Q: The target is a GAF domain-containing protein from Lapidilactobacillus.

Target sequence: MDEIILQQFDEIFSDPEYQTDNAVAILANSSALINQLVPDLNWAGFYLWHQEKQQLELGPFQGKIACSTIASATGVCGTAYAEQRPVRVANVHEFAGHIACDAATDSELVIPLTFGDQRIGVLDLDSPKLDRFSERDQTILVQLAAKIATLLTRTASTPNLTHD

Starting minibinder: GLSREERERYAEVFKRHVRENPDYVGYYILMYAAYMEDWSEADLRALLALAERRLDDDDDDDDDFGEMDRTAIELLQRLLEERSQ

This is the structural model for those sequences.
Amino acid sequence: MDEIILQQFDEIFSDPEYQTDNAVAILANSSALINQLVPDLNWAGFYLWHQEKQQLELGPFQGKIACSTIASATGVCGTAYAEQRPVRVANVHEFAGHIACDAATDSELVIPLTFGDQRIGVLDLDSPKLDRFSERDQTILVQLAAKIATLLTRTASTPNLTHD
Amino acid sequence: GLSREERERYAEVFKRHVRENPDYVGYYILMYAAYMEDWSEADLRALLALAERRLDDDDDDDDDFGEMDRTAIELLQRLLEERSQ
């Protein structure tokens, strides 16, 4: 995977046309950027932590219809969030407790979206190819997730996107 | 921007993560990179030494975090070079 996505993220969100403190817009355009630059994805997006409900809830994404909620510590997304580490799954059909929101998915990479003590949620990438995400892909996408989390926290005054 | 109290709190969270799970030091360096511009040269050198020991102890290239350790070391080296200017 080419590191150019990190540079393009910085250029986009410093450009006056795209610069914003709107968390929904930041996440929506981040999903679009990932989906445009990372080949062989069938889903790219975010699940956001809802503190009162103690669960992950669907945020902005690119792809087909997805699960609306993920219970605490369940599935790949719940595991990554609860353990605060990336989870790279070469074959989702071998992952115990996998939640199959899209039957086309064969591999998945989930990365916490965290800044300091603020655990915002997760970045979730799905592919219909087995073992789609290499060590290098993970390393670049971890840095991208850190940039997204930093931007959300330092520019948004009300970062909770999943209230109602 | 972050207040001084927020920066200090987030630095303590990072230090706790590294103490509790040093195997993930590379990942935590990359996750908290925005804070390290404010860290002292002594702190950065201590963290670089820890990351280098972690990479030297890696006996399996299949480890999910080996690439992150190498990238974290490169980041720390660049930050230290900037401070020595």

A: Every structure and outcome here is a computational prediction, and none comes from an assay.

Q: The first step pairs Glu67Asp with Met68Asp in the binder's fourth helix. Glu67 forms a salt bridge with target Arg136 and touches Thr139 and the like-charged Glu135, while Met68 rests against target Thr139 and Val142. What happens?

A: The pair is computed to be strongly unfavorable, and no reliable bound arrangement emerges. A charge replacing methionine beside nonpolar Val142 is a plausible cause, though this step cannot separate the mutations.

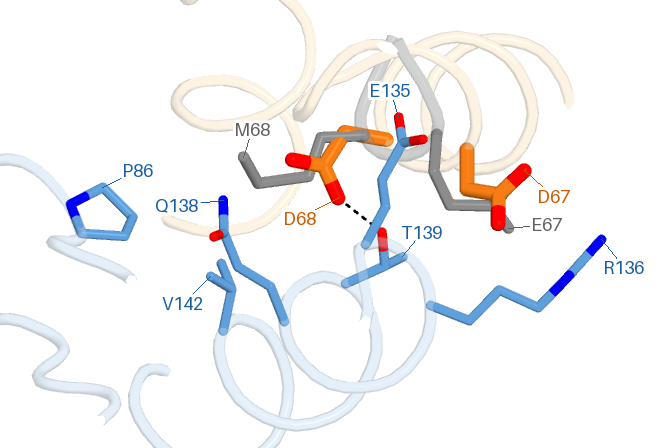
Glu67Asp and Met68Asp near target Glu135, Arg136, Thr139 and Val142, with old side chains gray, new ones orange and target residues blue. Throughout, dashed lines are the polar contacts of just the one model drawn; some don't hold up in repeat predictions, and the text doesn't count them.

Q: What about Met68Gln alone, against that same Thr139 and Val142 surface?

A: It ranks lower than the starting design. Glutamine hydrogen-bonds to target Gln138 but gives up both of methionine's contacts. The polar bond apparently cannot repay the lost nonpolar packing.

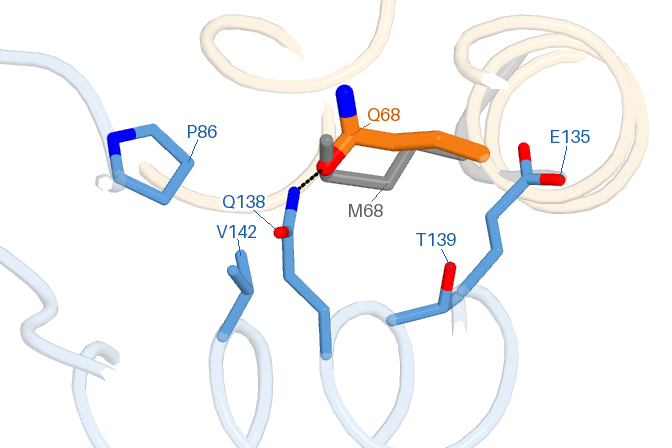
Met68Gln beside target Gln138, Thr139 and Val142.

Q: And Glu67Asp alone, shortening the acid that lies by target Glu135, Arg136 and Thr139?

A: The modelled interface improves, making this the incumbent. Aspartate keeps the Arg136 salt bridge and hydrogen-bonds to Thr139, while binder Thr71 gains a hydrogen bond to Arg136. The shorter acid may fit this polar cluster a little more neatly. The result also points to Met68Asp as the problem in the first step.

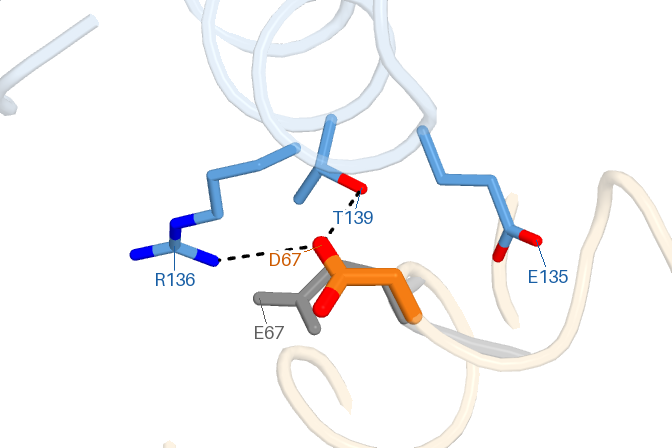
Glu67Asp among target Glu135, Arg136 and Thr139.

Q: Binder Tyr24, in a loop, leans on target Arg85. How does Tyr24Thr fare?

A: It ranks level with the incumbent and is not kept. Threonine only grazes Arg85, but binder Asp23 forms a salt bridge with that arginine, which may compensate for the missing ring.

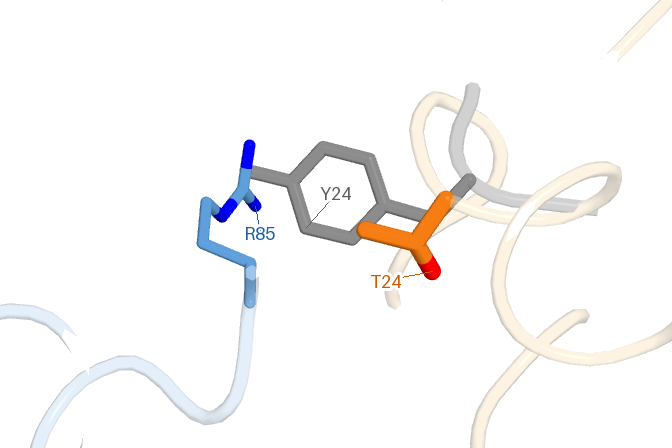
Tyr24Thr next to target Arg85.

Q: Next come Tyr27Ile and Thr71Ser. Tyr27, in the binder's second helix, lies against target Arg85, Pro86 and Val142. Thr71, in the fourth, bonds to target Arg136 and touches Thr139.

A: This variant comes out far behind in the prediction, with no dependable placement on the target. Isoleucine probably cannot span what the ring covers, and serine lacks threonine's methyl group, but their shares of the loss are unknown.

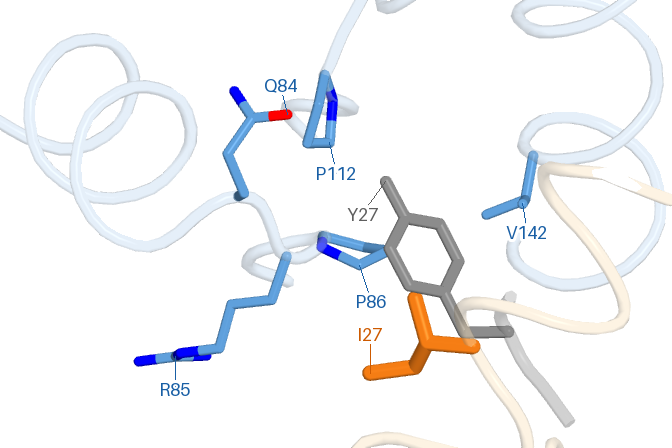
Tyr27Ile near target Arg85, Pro86 and Val142.

Q: What of Leu2Thr with Leu30Phe? Leu2, in the binder's opening loop, touches target Phe115 and Arg154, and Leu30, in the second helix, meets target Val142 and Gln143.

A: The ranking is essentially unchanged, so the incumbent stays. Thr2 makes no lasting contact, while Phe30 keeps both of leucine's partners. Unless the effects cancel, position 2 matters little and position 30 accepts a larger hydrophobic group.

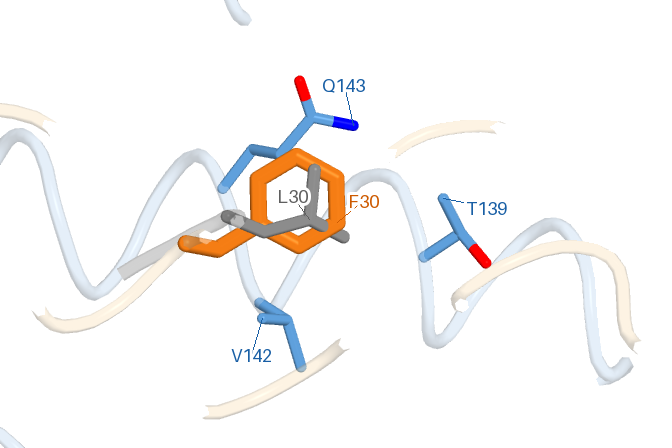
Leu30Phe by target Val142 and Gln143.

Q: And Leu30Arg, at that same contact with Val142 and Gln143?

A: It underperforms badly in silico, and the model cannot settle on a bound position. Since leucine and phenylalanine both fit, the likely trouble is burying a charge against Val142.

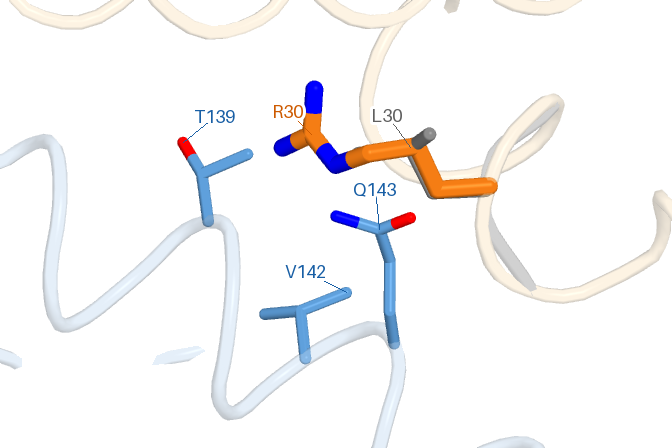
Leu30Arg, laid onto the earlier design's pose, near target Thr139, Val142 and Gln143.

Q: Asp62Asn changes a binder loop residue with no stable target contact. It comes with Asp67Glu, at the acid bonded to target Arg136 and Thr139. What is the result?

A: The pair comes out about even and is not carried forward. Asn62 also stays clear of the target. Glu67 keeps the salt bridge and touches Thr139 without the hydrogen bond. Either acid seems workable, so aspartate's earlier advantage should not be overread.

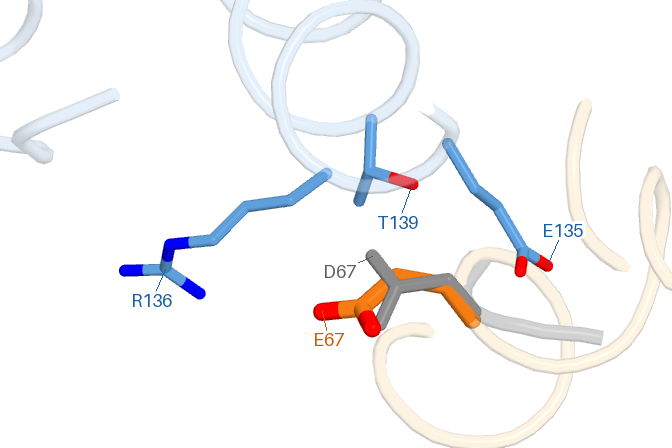
Asp67Glu facing target Glu135, Arg136 and Thr139.

Q: Asp64, in the same binder loop, has a salt bridge with target Arg88 and a backbone hydrogen bond with Gln138. What does Asp64Glu do?

A: It ranks neither higher nor lower, leaving the incumbent in place. Glu64 loses both interactions and makes a backbone hydrogen bond with target Glu135. The Arg88 bridge therefore looks dispensable, perhaps because the loop can find other contacts.

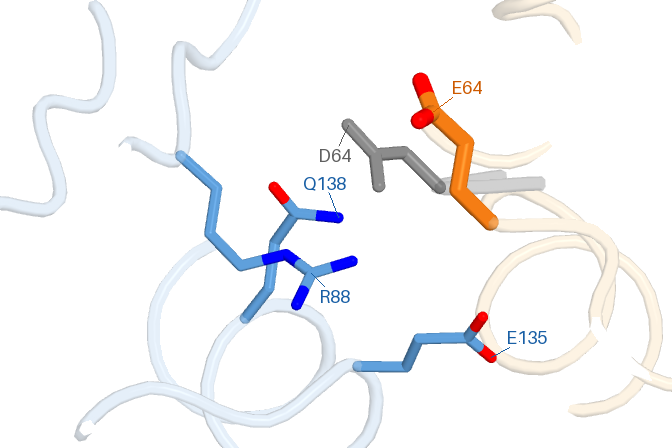
Asp64Glu near target Arg88, Glu135 and Gln138.

Q: Now Tyr10Phe and Asp67Arg. Tyr10, in the binder's first helix, sits against target Phe115 and Gly116, and Asp67 pairs with target Arg136.

A: The modelled interface deteriorates. Phe10 retains only Phe115. Arg67 forms a salt bridge with target Glu135 instead, and the bonds from binder positions 67 and 71 to Arg136 disappear. Reversing the charge plausibly disrupts that network, although the missing tyrosine hydroxyl may contribute.

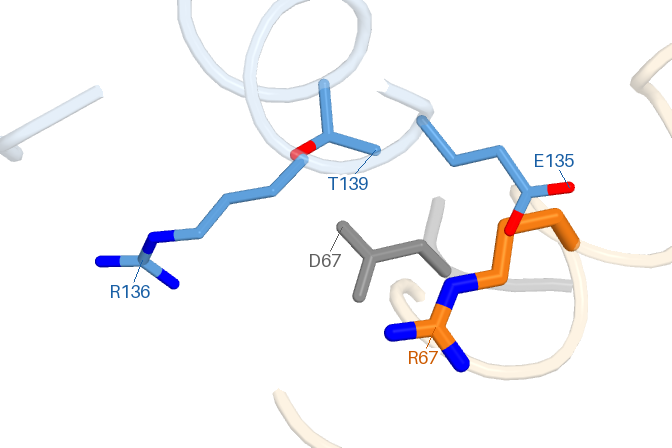
Asp67Arg among target Glu135, Arg136 and Thr139.

Q: How about Tyr24Gly, at the binder loop's contact with target Arg85?

A: That is computed to be unfavorable. Glycine has no consistent contact with the target, and contacts shift along the binder's second helix. Because threonine is tolerated with little contact, the cost may lie more in a floppier loop than in the lost ring.

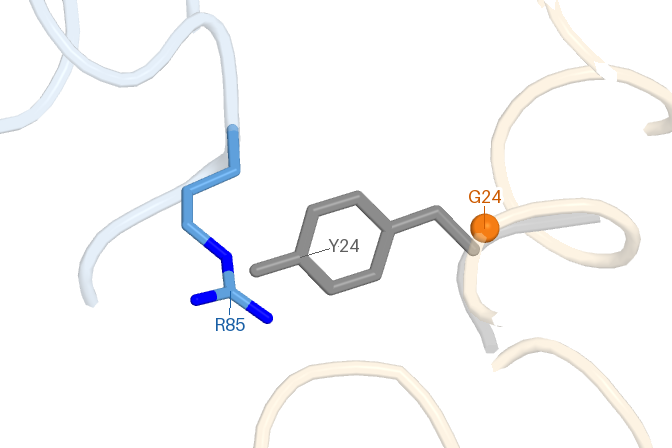
Tyr24Gly beside target Arg85.

Q: Val13Ile and Met31Thr come together. Val13, in the binder's first helix, touches target Gly116 and Asp117, while Met31, in the second, touches target Thr114.

A: The pair outperforms the incumbent in silico and replaces it. Ile13 keeps the same partners, Thr31 just brushes target Thr114, Val142 and Ala146, and binder Tyr24 adds a hydrogen bond to Arg85. Isoleucine may fill its space better, or threonine may relieve crowding, but the contacts do not single out either.

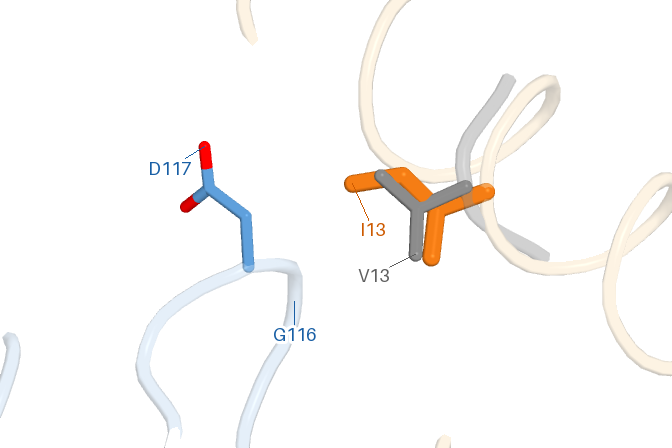
Val13Ile against target Gly116 and Asp117.

Q: What does Tyr27Val do by itself, where the ring covers target Arg85, Pro86 and Val142?

A: It ranks far lower. Valine loses Arg85 and Pro86 and scarcely reaches Val142. Together with the isoleucine variant, this suggests that a short branched side chain cannot link the target's loop and helix as the broad ring does.

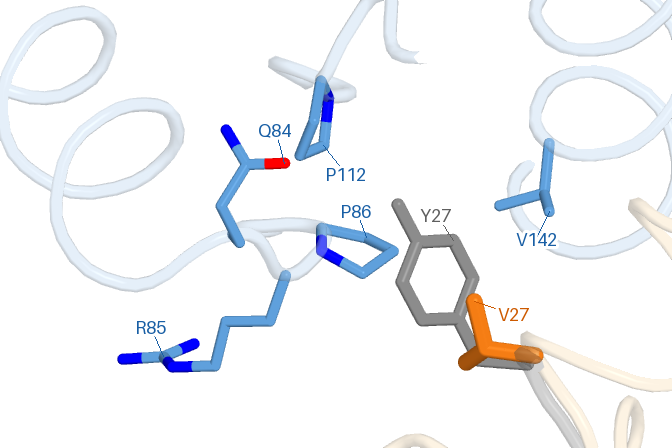
Tyr27Val near target Arg85, Pro86 and Val142.

Q: What about Gly66Tyr with Thr71Leu, both in the binder's fourth helix? Gly66 skims target Glu135, and Thr71 hydrogen-bonds to target Arg136 and touches Thr139.

A: The modelled interface deteriorates sharply. Tyr66 gains no real contact. Leu71 still touches Thr139 but cannot make the hydrogen bond, and binder Asp67 loses its salt bridge to Arg136 too. Losing both links to that arginine is a likely cause, though either mutation could be responsible.

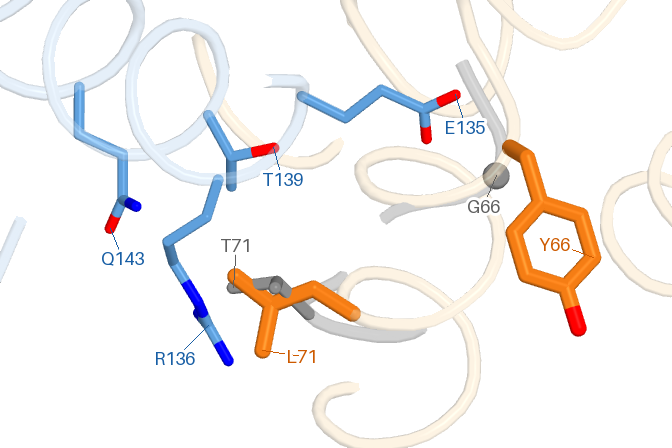
Thr71Leu and Gly66Tyr near target Glu135, Arg136 and Thr139.

Q: Binder Met68 now lies against target Gln138, Thr139 and Val142, with a backbone hydrogen bond to Thr139. How does Met68Phe compare?

A: It comes out behind in the prediction. Phenylalanine touches the same residues, but that hydrogen bond goes, as does binder Tyr27's contact with target Arg85. Being nonpolar is apparently not enough, and the rigid ring may displace neighbors that flexible methionine accommodates.

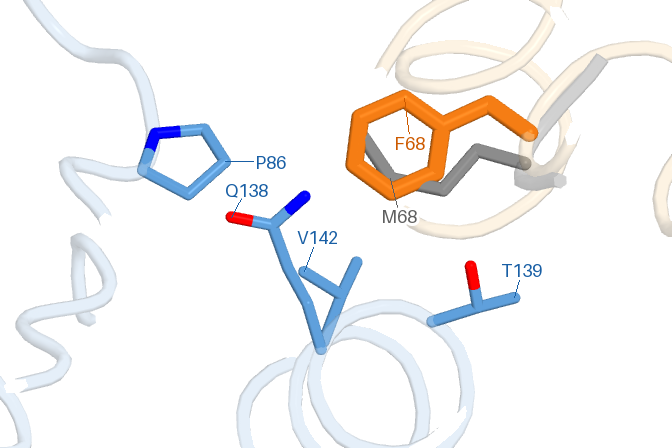
Met68Phe against target Gln138, Thr139 and Val142.

Q: And Tyr35Gln with Gly66Ala? Tyr35, in the binder's second helix, rests on target Phe115, while Gly66 is in marginal contact with target Glu135.

A: The combination underperforms in silico. Gln35 still meets Phe115 and Ala66 hardly reaches Glu135, but binder Asp67 loses a backbone hydrogen bond with Glu135, and binder Met68 leaves Gln138. Glutamine may be a poorer partner for an aromatic ring, or alanine may nudge the fourth helix; the two are not separated.

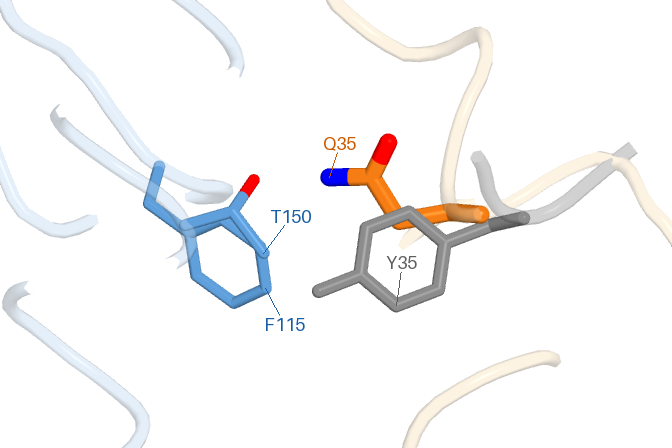
Tyr35Gln near target Phe115 and Thr150.

Q: Which design is best overall?

A: It is the incumbent carrying Val13Ile, Met31Thr and Glu67Asp, which ranks higher than the start and has a confidently predicted interface.

Its sequence: GLSREERERYAEIFKRHVRENPDYVGYYILTYAAYMEDWSEADLRALLALAERRLDDDDDDDDDFGDMDRTAIELLQRLLEERSQ

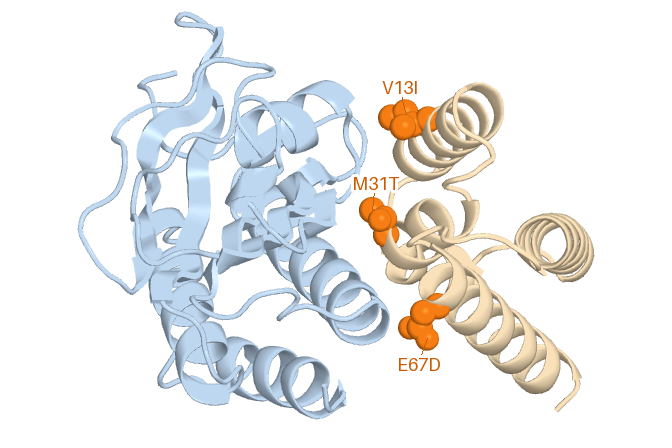
The whole final complex, with the target pale blue, the binder pale orange and side chains that differ from the start as orange spheres.

Q: What does this target want from a binder?

A: The predictions favor a nonpolar center around target Pro86 and Val142. That means a broad ring at binder position 27, flexible methionine at 68, and leucine or probably phenylalanine at 30. Beside it, they favor an acid at 67 and threonine at 71, both engaging target Arg136 and Thr139, although threonine is only ever replaced alongside another mutation.

Along the target's stretch from Thr114 to Asp117, the favored design uses binder Tyr10, Ile13, Tyr32 and Tyr35 for packing and Arg9 for a salt bridge, with Thr31 nearby. Their individual contributions remain unresolved. Binder positions 2, 62 and 64 look more forgiving, and 24 accepts threonine.

The predictions argue against arginine at 30, polar or rigid bulky replacements at 68, short branched residues at 27 and glycine at 24. With less certainty, because they come from paired mutations, they also discourage a positive charge at 67, glutamine at 35 and any added side chain at 66.